Computed binding of antibody Fv variants to a YCII-related domain-containing protein from Alteromonas

The target was the YCII-related domain-containing protein from Alteromonas, possibly one domain of it: MSEQQFLGYSRERLPDESPFDLATDGLCCLVMTLDAVKANTLNEMHNTDAFISGMVIVTSGECSNVQMAGPFDSLDEAFEYARIEHGAIRFQSKPEFI
The starting design was an antibody Fv, with each chain numbered sequentially from its first residue: VH: QVQLQESGPGLVKPSETLSLTCTVSGGSISSNFTSWGWIRQPPGKGLEWIGSIYYDGKTKYNPSLKSRVTISVDTSKNQFSLKMNSMTAADTAVYYCARDLGNEGSSFYLINQISFAYWGQGTLVTVSS VL: QSALTQPPSVSGAPGQRVAISCTGSSANGRRLKFVHWYQQLPRTAPKLLIYGNKKRPSGVPDRFSGSQSGTSASLVITGLQPEDEADYFCQSYEWRRGAWVFGTGTKVTVL

In silico complex, binder last:
């Protein structure tokens, strides 16, 4: 299984969507840009100051075991991470071709 | 309390293969969300990460060494091992095994939140003709 | 070539404050997100001193503190003690290479 086939995709999270709500439509990762509230929440949760508004996180994994990676400095970096680490080979809301 | 002890030969001939073993006590090598690493330090020099083996069996290696390094685990002996091929004088160093706590017992959400919290004493490996 | 750059040495008298910088040599404007620090006393294994930028493991005195800002991180030792004379290494994870990267090391000398 080494041919160039679609392994998955990543997309930016919709505003009303949970960062942990991974669809089964080949979605590997969900990418979320942090606002100040979310950044502060993550800093408090993990006793750190590494998260800043405007940074990006990637959520990935299976429905019952979602993992987070980050923070990243930009959407481009986060999508690059998703491509390299999870095989997400394109950015879109859902796959559009067969 | 987790303890690590390196064992293996202190002298290796050029071009031969180094084989080191780290014995883990006071904890299971199969602990979730941890990894086990090998780090080396040439005399008078800095630290160089060689590679790690993760609880799920995945390995990661320093790209500069990847072609000649293999890390494996033996869960029945609670040990993990390093093999490094084609040794040269430049590979003379103190070799450490270490436990990377990662996200053990905490969130799965942050990469690299914790690192090598437990270290062995180190073993000097000299590569000499 | 992903080394973290540290000054080769710093020194201070007992009771003084010293600071050790850690900067990414291949950082093309990217932030250091999580930096760890190790203390290595002469002829011993490294010991985790600071993790996750600023957290201290149990048993590490509060005169050791860490911070991260932009593309650099800093370890500060206040109230310098003779037993703090050691080598200090920073460390971070380079996800693009899947690799842990150590700093070049700093020798702290207590005068």
């Amino acid at each position: 299984m080494s041919e160039q086939q679609f392994l998955g995709y990543s997309r930016e999270r919709l505003p009303d969507e949970s960062p942990f709500d991974l669809a089964t439509d080949g979605l590997c990762c969900l990418v979320m840009t942090l606002d100040a509230v979310k950044a502060n929440t993550l800093n408090e949760m993990h006793n750190t100051d590494a998260f800043i508004s405007g940074m990006v996180i990637v959520t990935s994994g299976e429905c019952s075991n979602v993992q987070m990676a980050g923070p990243f400095d930009s959407l481009d970096e986060a999508f690059e991470y998703a491509r390299i680490e999870h095989g997400a080979i394109r950015f879109q809301s859902k796959p559009e071709f067969i | 309390q987790v303890q690590l002890q390196e064992s293996g030969p202190g002298l290796v001939k050029p071009s031969e293969t180094l084989s080191l073993t780290c014995t883990v006590s006071g904890g299971s090598i199969s602990s979730n969300f941890t990894s086990w690493g090998w780090i080396r330090q040439p005399p008078g020099k800095g630290l160089e990460w060689i590679g790690s083996i993760y609880y799920d069996g995945k390995t990661k290696y320093n790209p500069s060494l990847k072609s000649r390094v293999t890390i494996s685990v033996d869960t029945s002996k609670n040990q993990f091992s390093l093999k490094m091929n084609s040794m040269t004088a430049a590979d003379t160093a103190v070799y450490y095994c270490a436990r990377d706590l990662g996200n053990e017992g905490s969130s799965f959400y942050l990469i690299n939140q914790i690192s090598f919290a437990y270290w062995g004493q180190g073993t000097l490996v000299t590569v000499s003709s | 070539q992903s080394a973290l750059t540290q000054p080769p040495s710093v020194s201070g008298a007992p009771g003084q404050r010293v600071a050790i910088s850690c900067t990414g040599s291949s950082a093309n404007g990217r932030r250091l997100k999580f930096v760890h620090w190790y203390q290595q006393l002469p002829r011993t294994a490294p010991k985790l001193l600071i993790y996750g930028n600023k957290k201290r493991p149990s048993g590490v005195p509060d005169r050791f503190s860490g911070s991260q800002s932009g593309t650099s991180a800093s370890l500060v030792i206040t109230g310098l003690q003779p037993e703090d004379e050691a080598d200090y290494f920073c460390q971070s994870y380079e996800w693009r290479r899947g690799a842990w990267v150590f700093g070049t090391g700093t020798k702290v000398t207590v005068l």
All structures and binding outcomes described here were computed from structural models; none was measured.

The first variant carried the replacement R96G in the third CDR loop of VL. Predicted affinity fell. In the starting design, R96 formed salt bridges with target residues E77 and E80. Glycine has no side chain to offer, and it made only slight contact with E80 and I84. The neighbouring VL W95 also lost its packing on E80, while VL Y93 gained a hydrogen bond to E85. The likely cost was the loss of a positive charge facing two acids. R96 was kept.

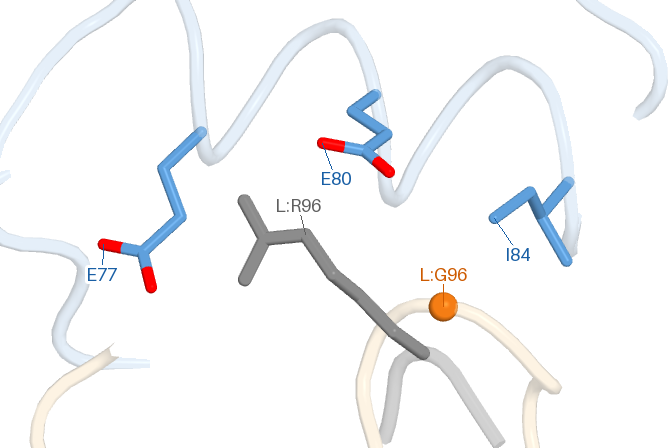
Close-up of VL R96G with target residues E77, E80 and I84; the old side chain is gray, the new one orange and the target blue. Only one of the repeated predictions is pictured each time, with dashes for its possible hydrogen bonds; the description keeps to bonds found in a majority of the models.

N103D, in the third CDR loop of VH, was tested next, and predicted binding was stronger. N103 had made no steady contact with the target, and D103 came only into slight contact with target H46. Elsewhere, VH Y55 gained a hydrogen bond to target N65. These small changes do not clearly account for the gain. D103 was carried forward.

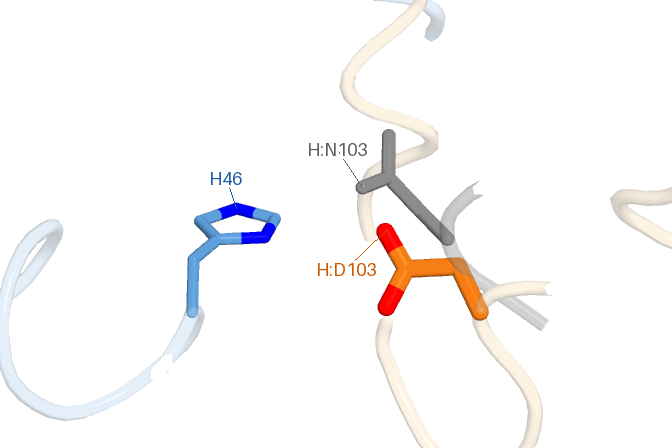
Close-up of VH N103D near target H46, with the old binder laid onto the new pose.

In the same VH loop, the replacement Y109R gave weaker predicted binding. Y109 held backbone-to-backbone hydrogen bonds with target V66 and M68, and its side chain packed on Q67. The backbone bonds survived in the variant, but the packing on Q67 did not. VH Y55 no longer packed on N65, and VH D56 lost its hydrogen bond to Q67. VH I111 moved onto Q67 and VL K55 bonded to the backbone of H46, without making up the difference. A long, charged side chain was probably a poorer partner for this surface than a tyrosine ring. Y109 stayed.

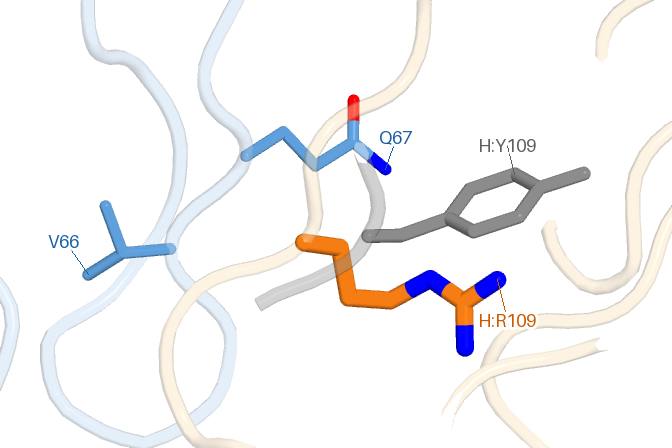
Close-up of VH Y109R with target residues V66 and Q67.

Two positions along, I111V left predicted affinity about level with the best design so far. I111 packed on target A69 and shared a backbone-to-backbone hydrogen bond with M68. V111 kept both contacts and also touched Q67. Valine is slightly smaller but equally greasy, which may be why the exchange was neutral. Isoleucine was retained.

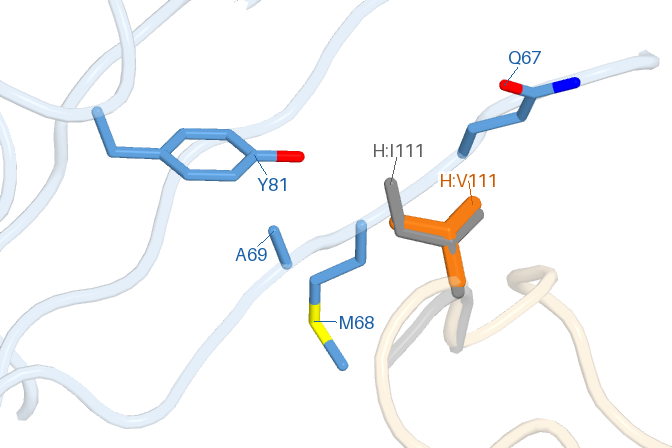
Close-up of VH I111V with target residues Q67, M68, A69 and Y81.

The next variant returned to VL position 96 with R96V, and its predicted affinity fell sharply. The arginine's salt bridge with target E80 disappeared, and V96 made only slight contact with I84. New contacts arose elsewhere, with VH D103 hydrogen bonding to H46 and VL R30 packing on E77, but they did not compensate. Like glycine, valine carries no charge to answer the target's acids, and its drop was the larger of the two. R96 was kept again.

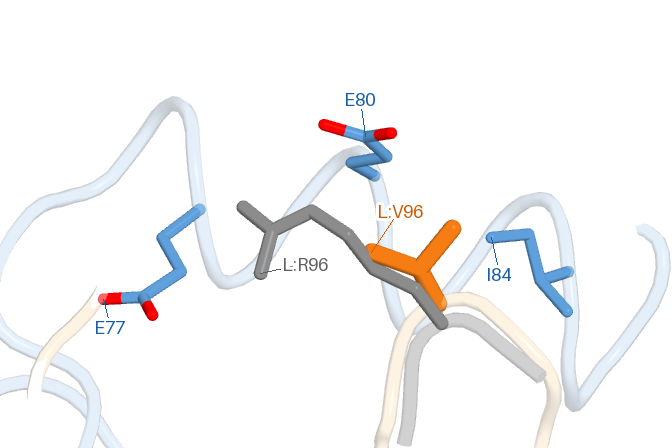
Close-up of VL R96V with target residues E77, E80 and I84.

At VH position 109, Y109L also lowered predicted affinity. Here the listed contacts barely changed: L109 kept the backbone bonds with V66 and M68 and still packed on Q67. The one recorded loss was the packing of VH I111 on A69. Leucine is greasy but lacks an aromatic ring, and that may be what was missed. The tyrosine remained.

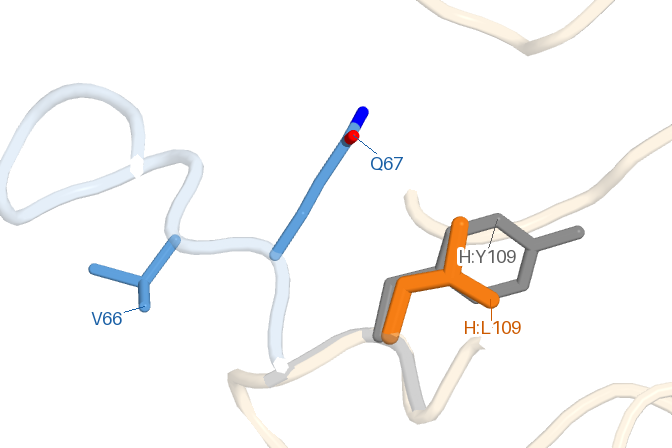
Close-up of VH Y109L with target residues V66 and Q67.

Y109F removed only the tyrosine's hydroxyl group, and predicted binding was essentially unchanged. F109 reproduced every contact of Y109: the two backbone bonds and the packing on Q67. The hydroxyl therefore seemed dispensable, whereas the ring, judging from the leucine and arginine variants, did not. Y109 was left in place.

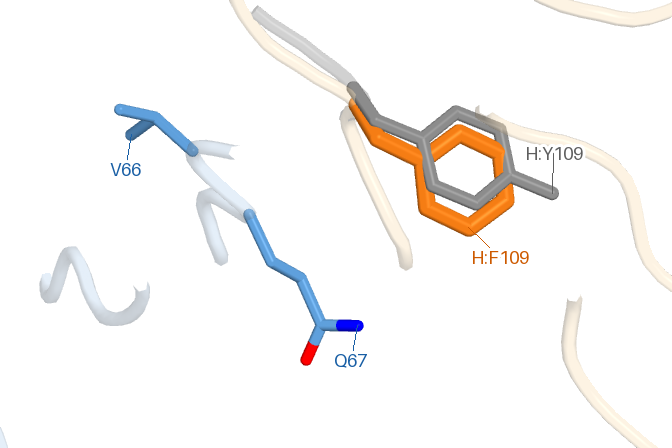
Close-up of VH Y109F with target residues V66 and Q67.

Four VH replacements were then combined as F33L/K60N/L110D/N112R, and predicted binding was far weaker. The modelled pose shifted. F33 had packed on target N65, and L33 found no steady contact. K60 had formed a salt bridge with E85, which the uncharged N60 could not make. L110 had packed on H46, F51 and M68, whereas D110 reached only A69. N112 had packed on A69 and G70 and bonded to the backbone of G70; R112 lay on G70 and F72. VH Y55 also lost its contacts with N65 and Q67. Burying an acid where leucine had packed was a plausible part of the harm, but the four effects cannot be separated. None was kept.

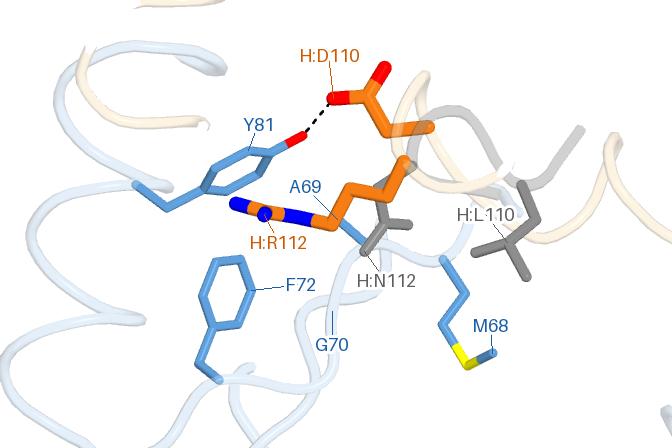
Close-up of VH L110D and N112R with target residues M68, A69, G70, F72 and Y81, the old binder laid onto the new pose.

N112H, tested alone, held predicted affinity steady. H112 kept the packing on A69 and G70 and the hydrogen bond to the backbone of G70, and it added contact with F72. VH I111 also gained packing on Q67. The larger ring evidently fitted here, yet the extra contacts brought no predicted benefit. Asparagine stayed.

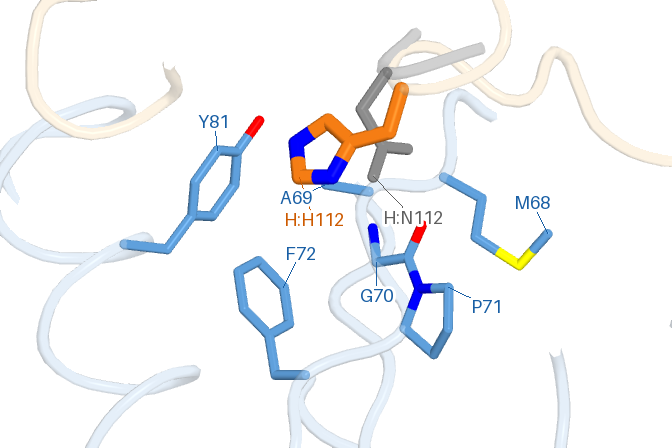
Close-up of VH N112H with target residues M68, A69, G70, P71, F72 and Y81.

Another combined variant paired VH Y109D/I111L with VL R30K/R31K, and predicted affinity dropped steeply. The model gave no reliable placement for this variant, so its new contacts cannot be read. Before the change, Y109 and I111 held the backbone bonds to V66 and M68, R31 formed a salt bridge with D73, and R30 had no steady contact. Both lysines preserved positive charge, so the acid at 109 is a likelier suspect, though nothing here isolates it. All four replacements were dropped.

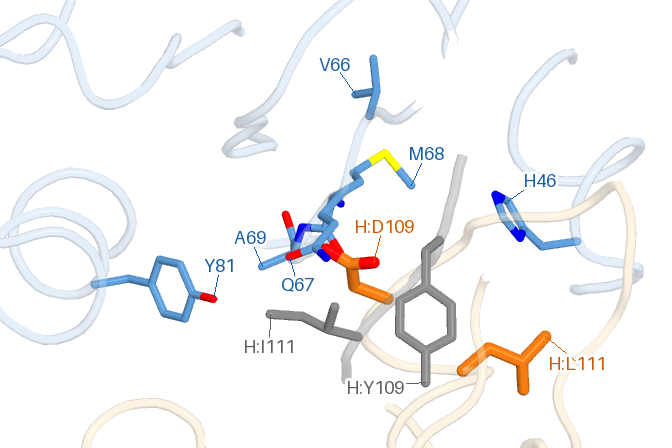
Close-up of VH Y109D and I111L with target residues H46, V66, Q67, M68, A69 and Y81, the variant laid onto the earlier design's pose.

In the second CDR loop of VH, Y54F strengthened predicted binding. Y54 had made no steady contact, and F54 only grazed target Q67. Other VH residues changed more: D103 hydrogen bonded to H46, S106 packed on M45 and F108 packed on T59, while Y55 lost its hydrogen bond to Q67. The gain may have come through these indirect shifts, but the contacts do not settle it. F54 joined the best design so far.

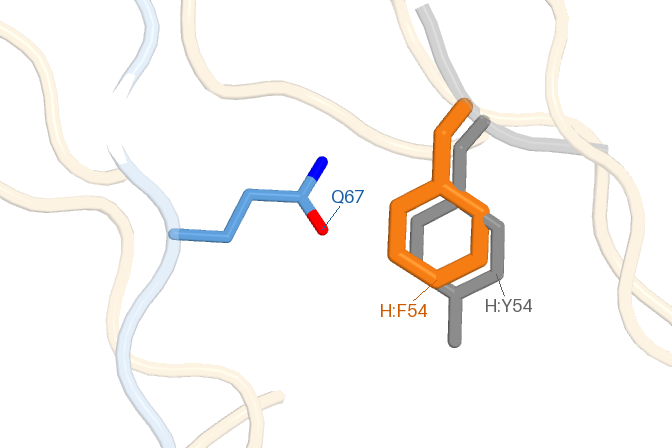
Close-up of VH Y54F with target residue Q67.

N112K brought a much weaker predicted affinity. The lysine gained a salt bridge with target E85 and packed on Y81, but gave up N112's contacts with A69 and G70. VH I111 lost its backbone bond with M68 and its packing on A69, though it gained Q67, and S106 left M45. One new charge pair apparently did not repay the disrupted contacts around it. N112 was retained.

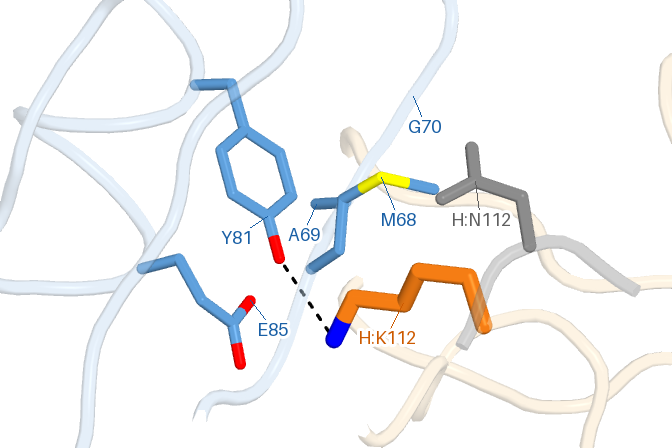
Close-up of VH N112K with target residues M68, A69, G70, Y81 and E85.

The next variant joined VH F33L/N112F/Q113R with VL K55Q, and predicted binding was stronger. F112 packed on A69, G70, F72 and Y81, a wider greasy contact than N112 had made, although the bond to the backbone of G70 was lost. R113 hydrogen bonded to the backbone of H46, which Q113 had only brushed. L33 lightly touched S64 and N65 where F33 had packed on N65, and Q55 kept only a slight contact with N47. VH Y55 regained its bond to Q67, and I111 packed on Q67 and M68; D103, S106 and F108 lost their contacts with H46, M45 and T59. The aromatic packing at 112 may have helped, but the gain belongs to the group. All four replacements were carried forward.

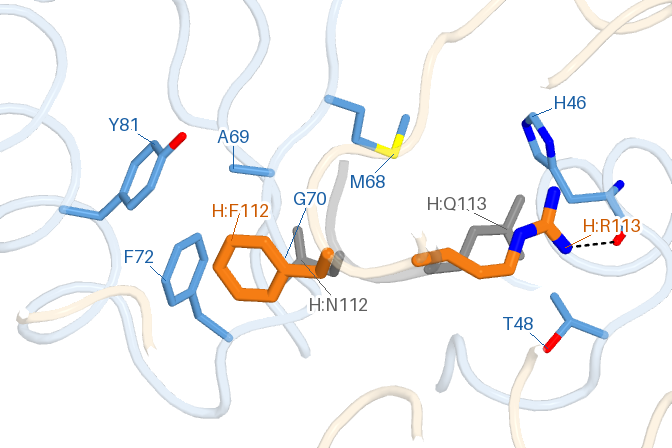
Close-up of VH N112F and Q113R with target residues H46, T48, M68, A69, G70, F72 and Y81.

F112R then tested that position alone, and predicted affinity fell heavily. R112 kept contact with G70 and bonded to the backbone of P71, but lost the packing on A69, F72 and Y81. VH Y55 lost its bond to the backbone of N65. Arginine probably could not replace the ring's greasy contact. F112 stayed.

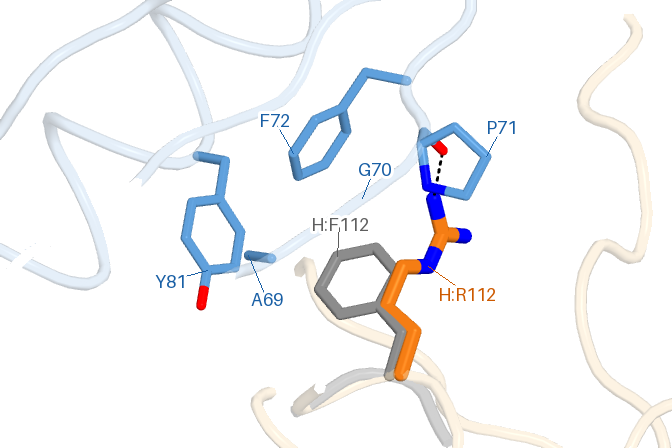
Close-up of VH F112R with target residues A69, G70, P71, F72 and Y81.

I111L, now on its own, made no real difference to predicted binding. L111 kept the packing on Q67 and M68 and the backbone bond with M68. Leucine matches isoleucine in size and greasiness, consistent with an even exchange. I111 was kept.

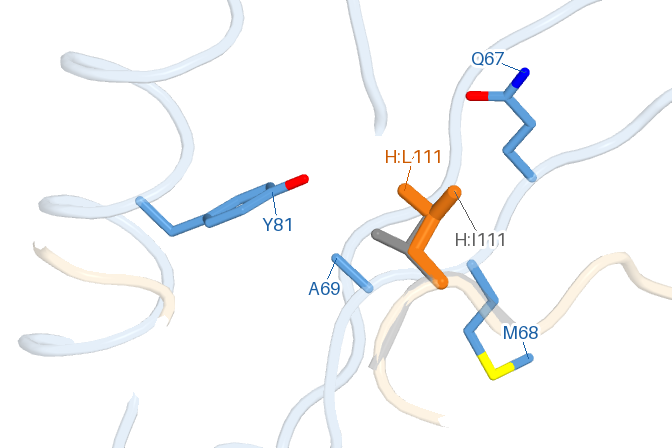
Close-up of VH I111L with target residues Q67, M68, A69 and Y81.

N32S, in the first CDR loop of VH, likewise left predicted affinity about where it was. Both N32 and S32 hydrogen bonded to target N65, so either small polar side chain appeared to suffice. N32 remained.

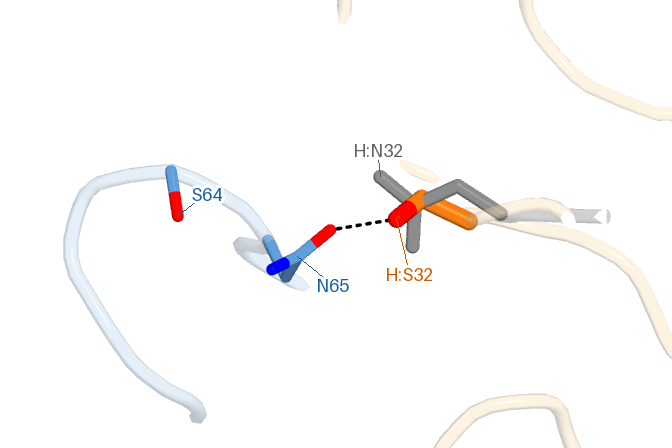
Close-up of VH N32S with target residues S64 and N65.

The best design overall therefore carried VH F33L/Y54F/N103D/N112F/Q113R and VL K55Q, and its predicted binding was far stronger than that of the starting design: VH: QVQLQESGPGLVKPSETLSLTCTVSGGSISSNLTSWGWIRQPPGKGLEWIGSIFYDGKTKYNPSLKSRVTISVDTSKNQFSLKMNSMTAADTAVYYCARDLGDEGSSFYLIFRISFAYWGQGTLVTVSS VL: QSALTQPPSVSGAPGQRVAISCTGSSANGRRLKFVHWYQQLPRTAPKLLIYGNKQRPSGVPDRFSGSQSGTSASLVITGLQPEDEADYFCQSYEWRRGAWVFGTGTKVTVL

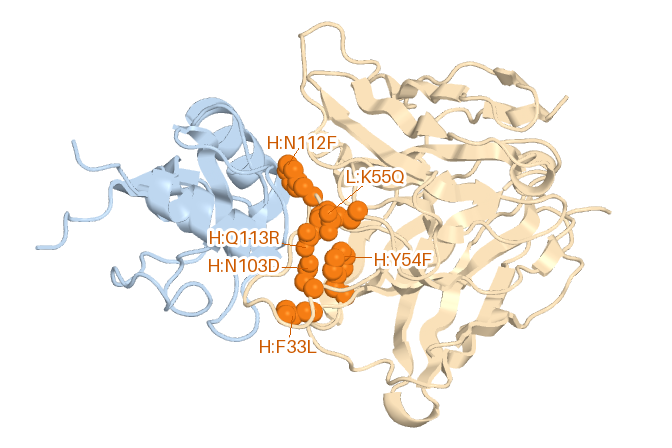
The whole complex, with the target pale blue, the binder pale orange and the side chains that differ from the start as orange spheres.

Taken together, the predictions favored a binder that meets two different surfaces of this target. The strand around V66 to A69 suited the third CDR loop of VH. Position 109 called for an aromatic ring, tyrosine or phenylalanine, and position 111 accepted isoleucine, valine or leucine. At 112, phenylalanine was far better than arginine in the same background; asparagine and histidine were interchangeable earlier, and lysine was harmful even with a salt bridge. The acidic surface at E77 and E80 favored a positive charge at VL 96, where glycine and valine both failed to substitute. VL R31 and K33 at D73, and VH K60 at E85, made similar charge pairs, but no variant tested them alone. The predictions advise against uncharged residues at VL 96 and positive charge at VH 112. Acids at VH 109 and 110 also look unwise, though each was seen only among other changes.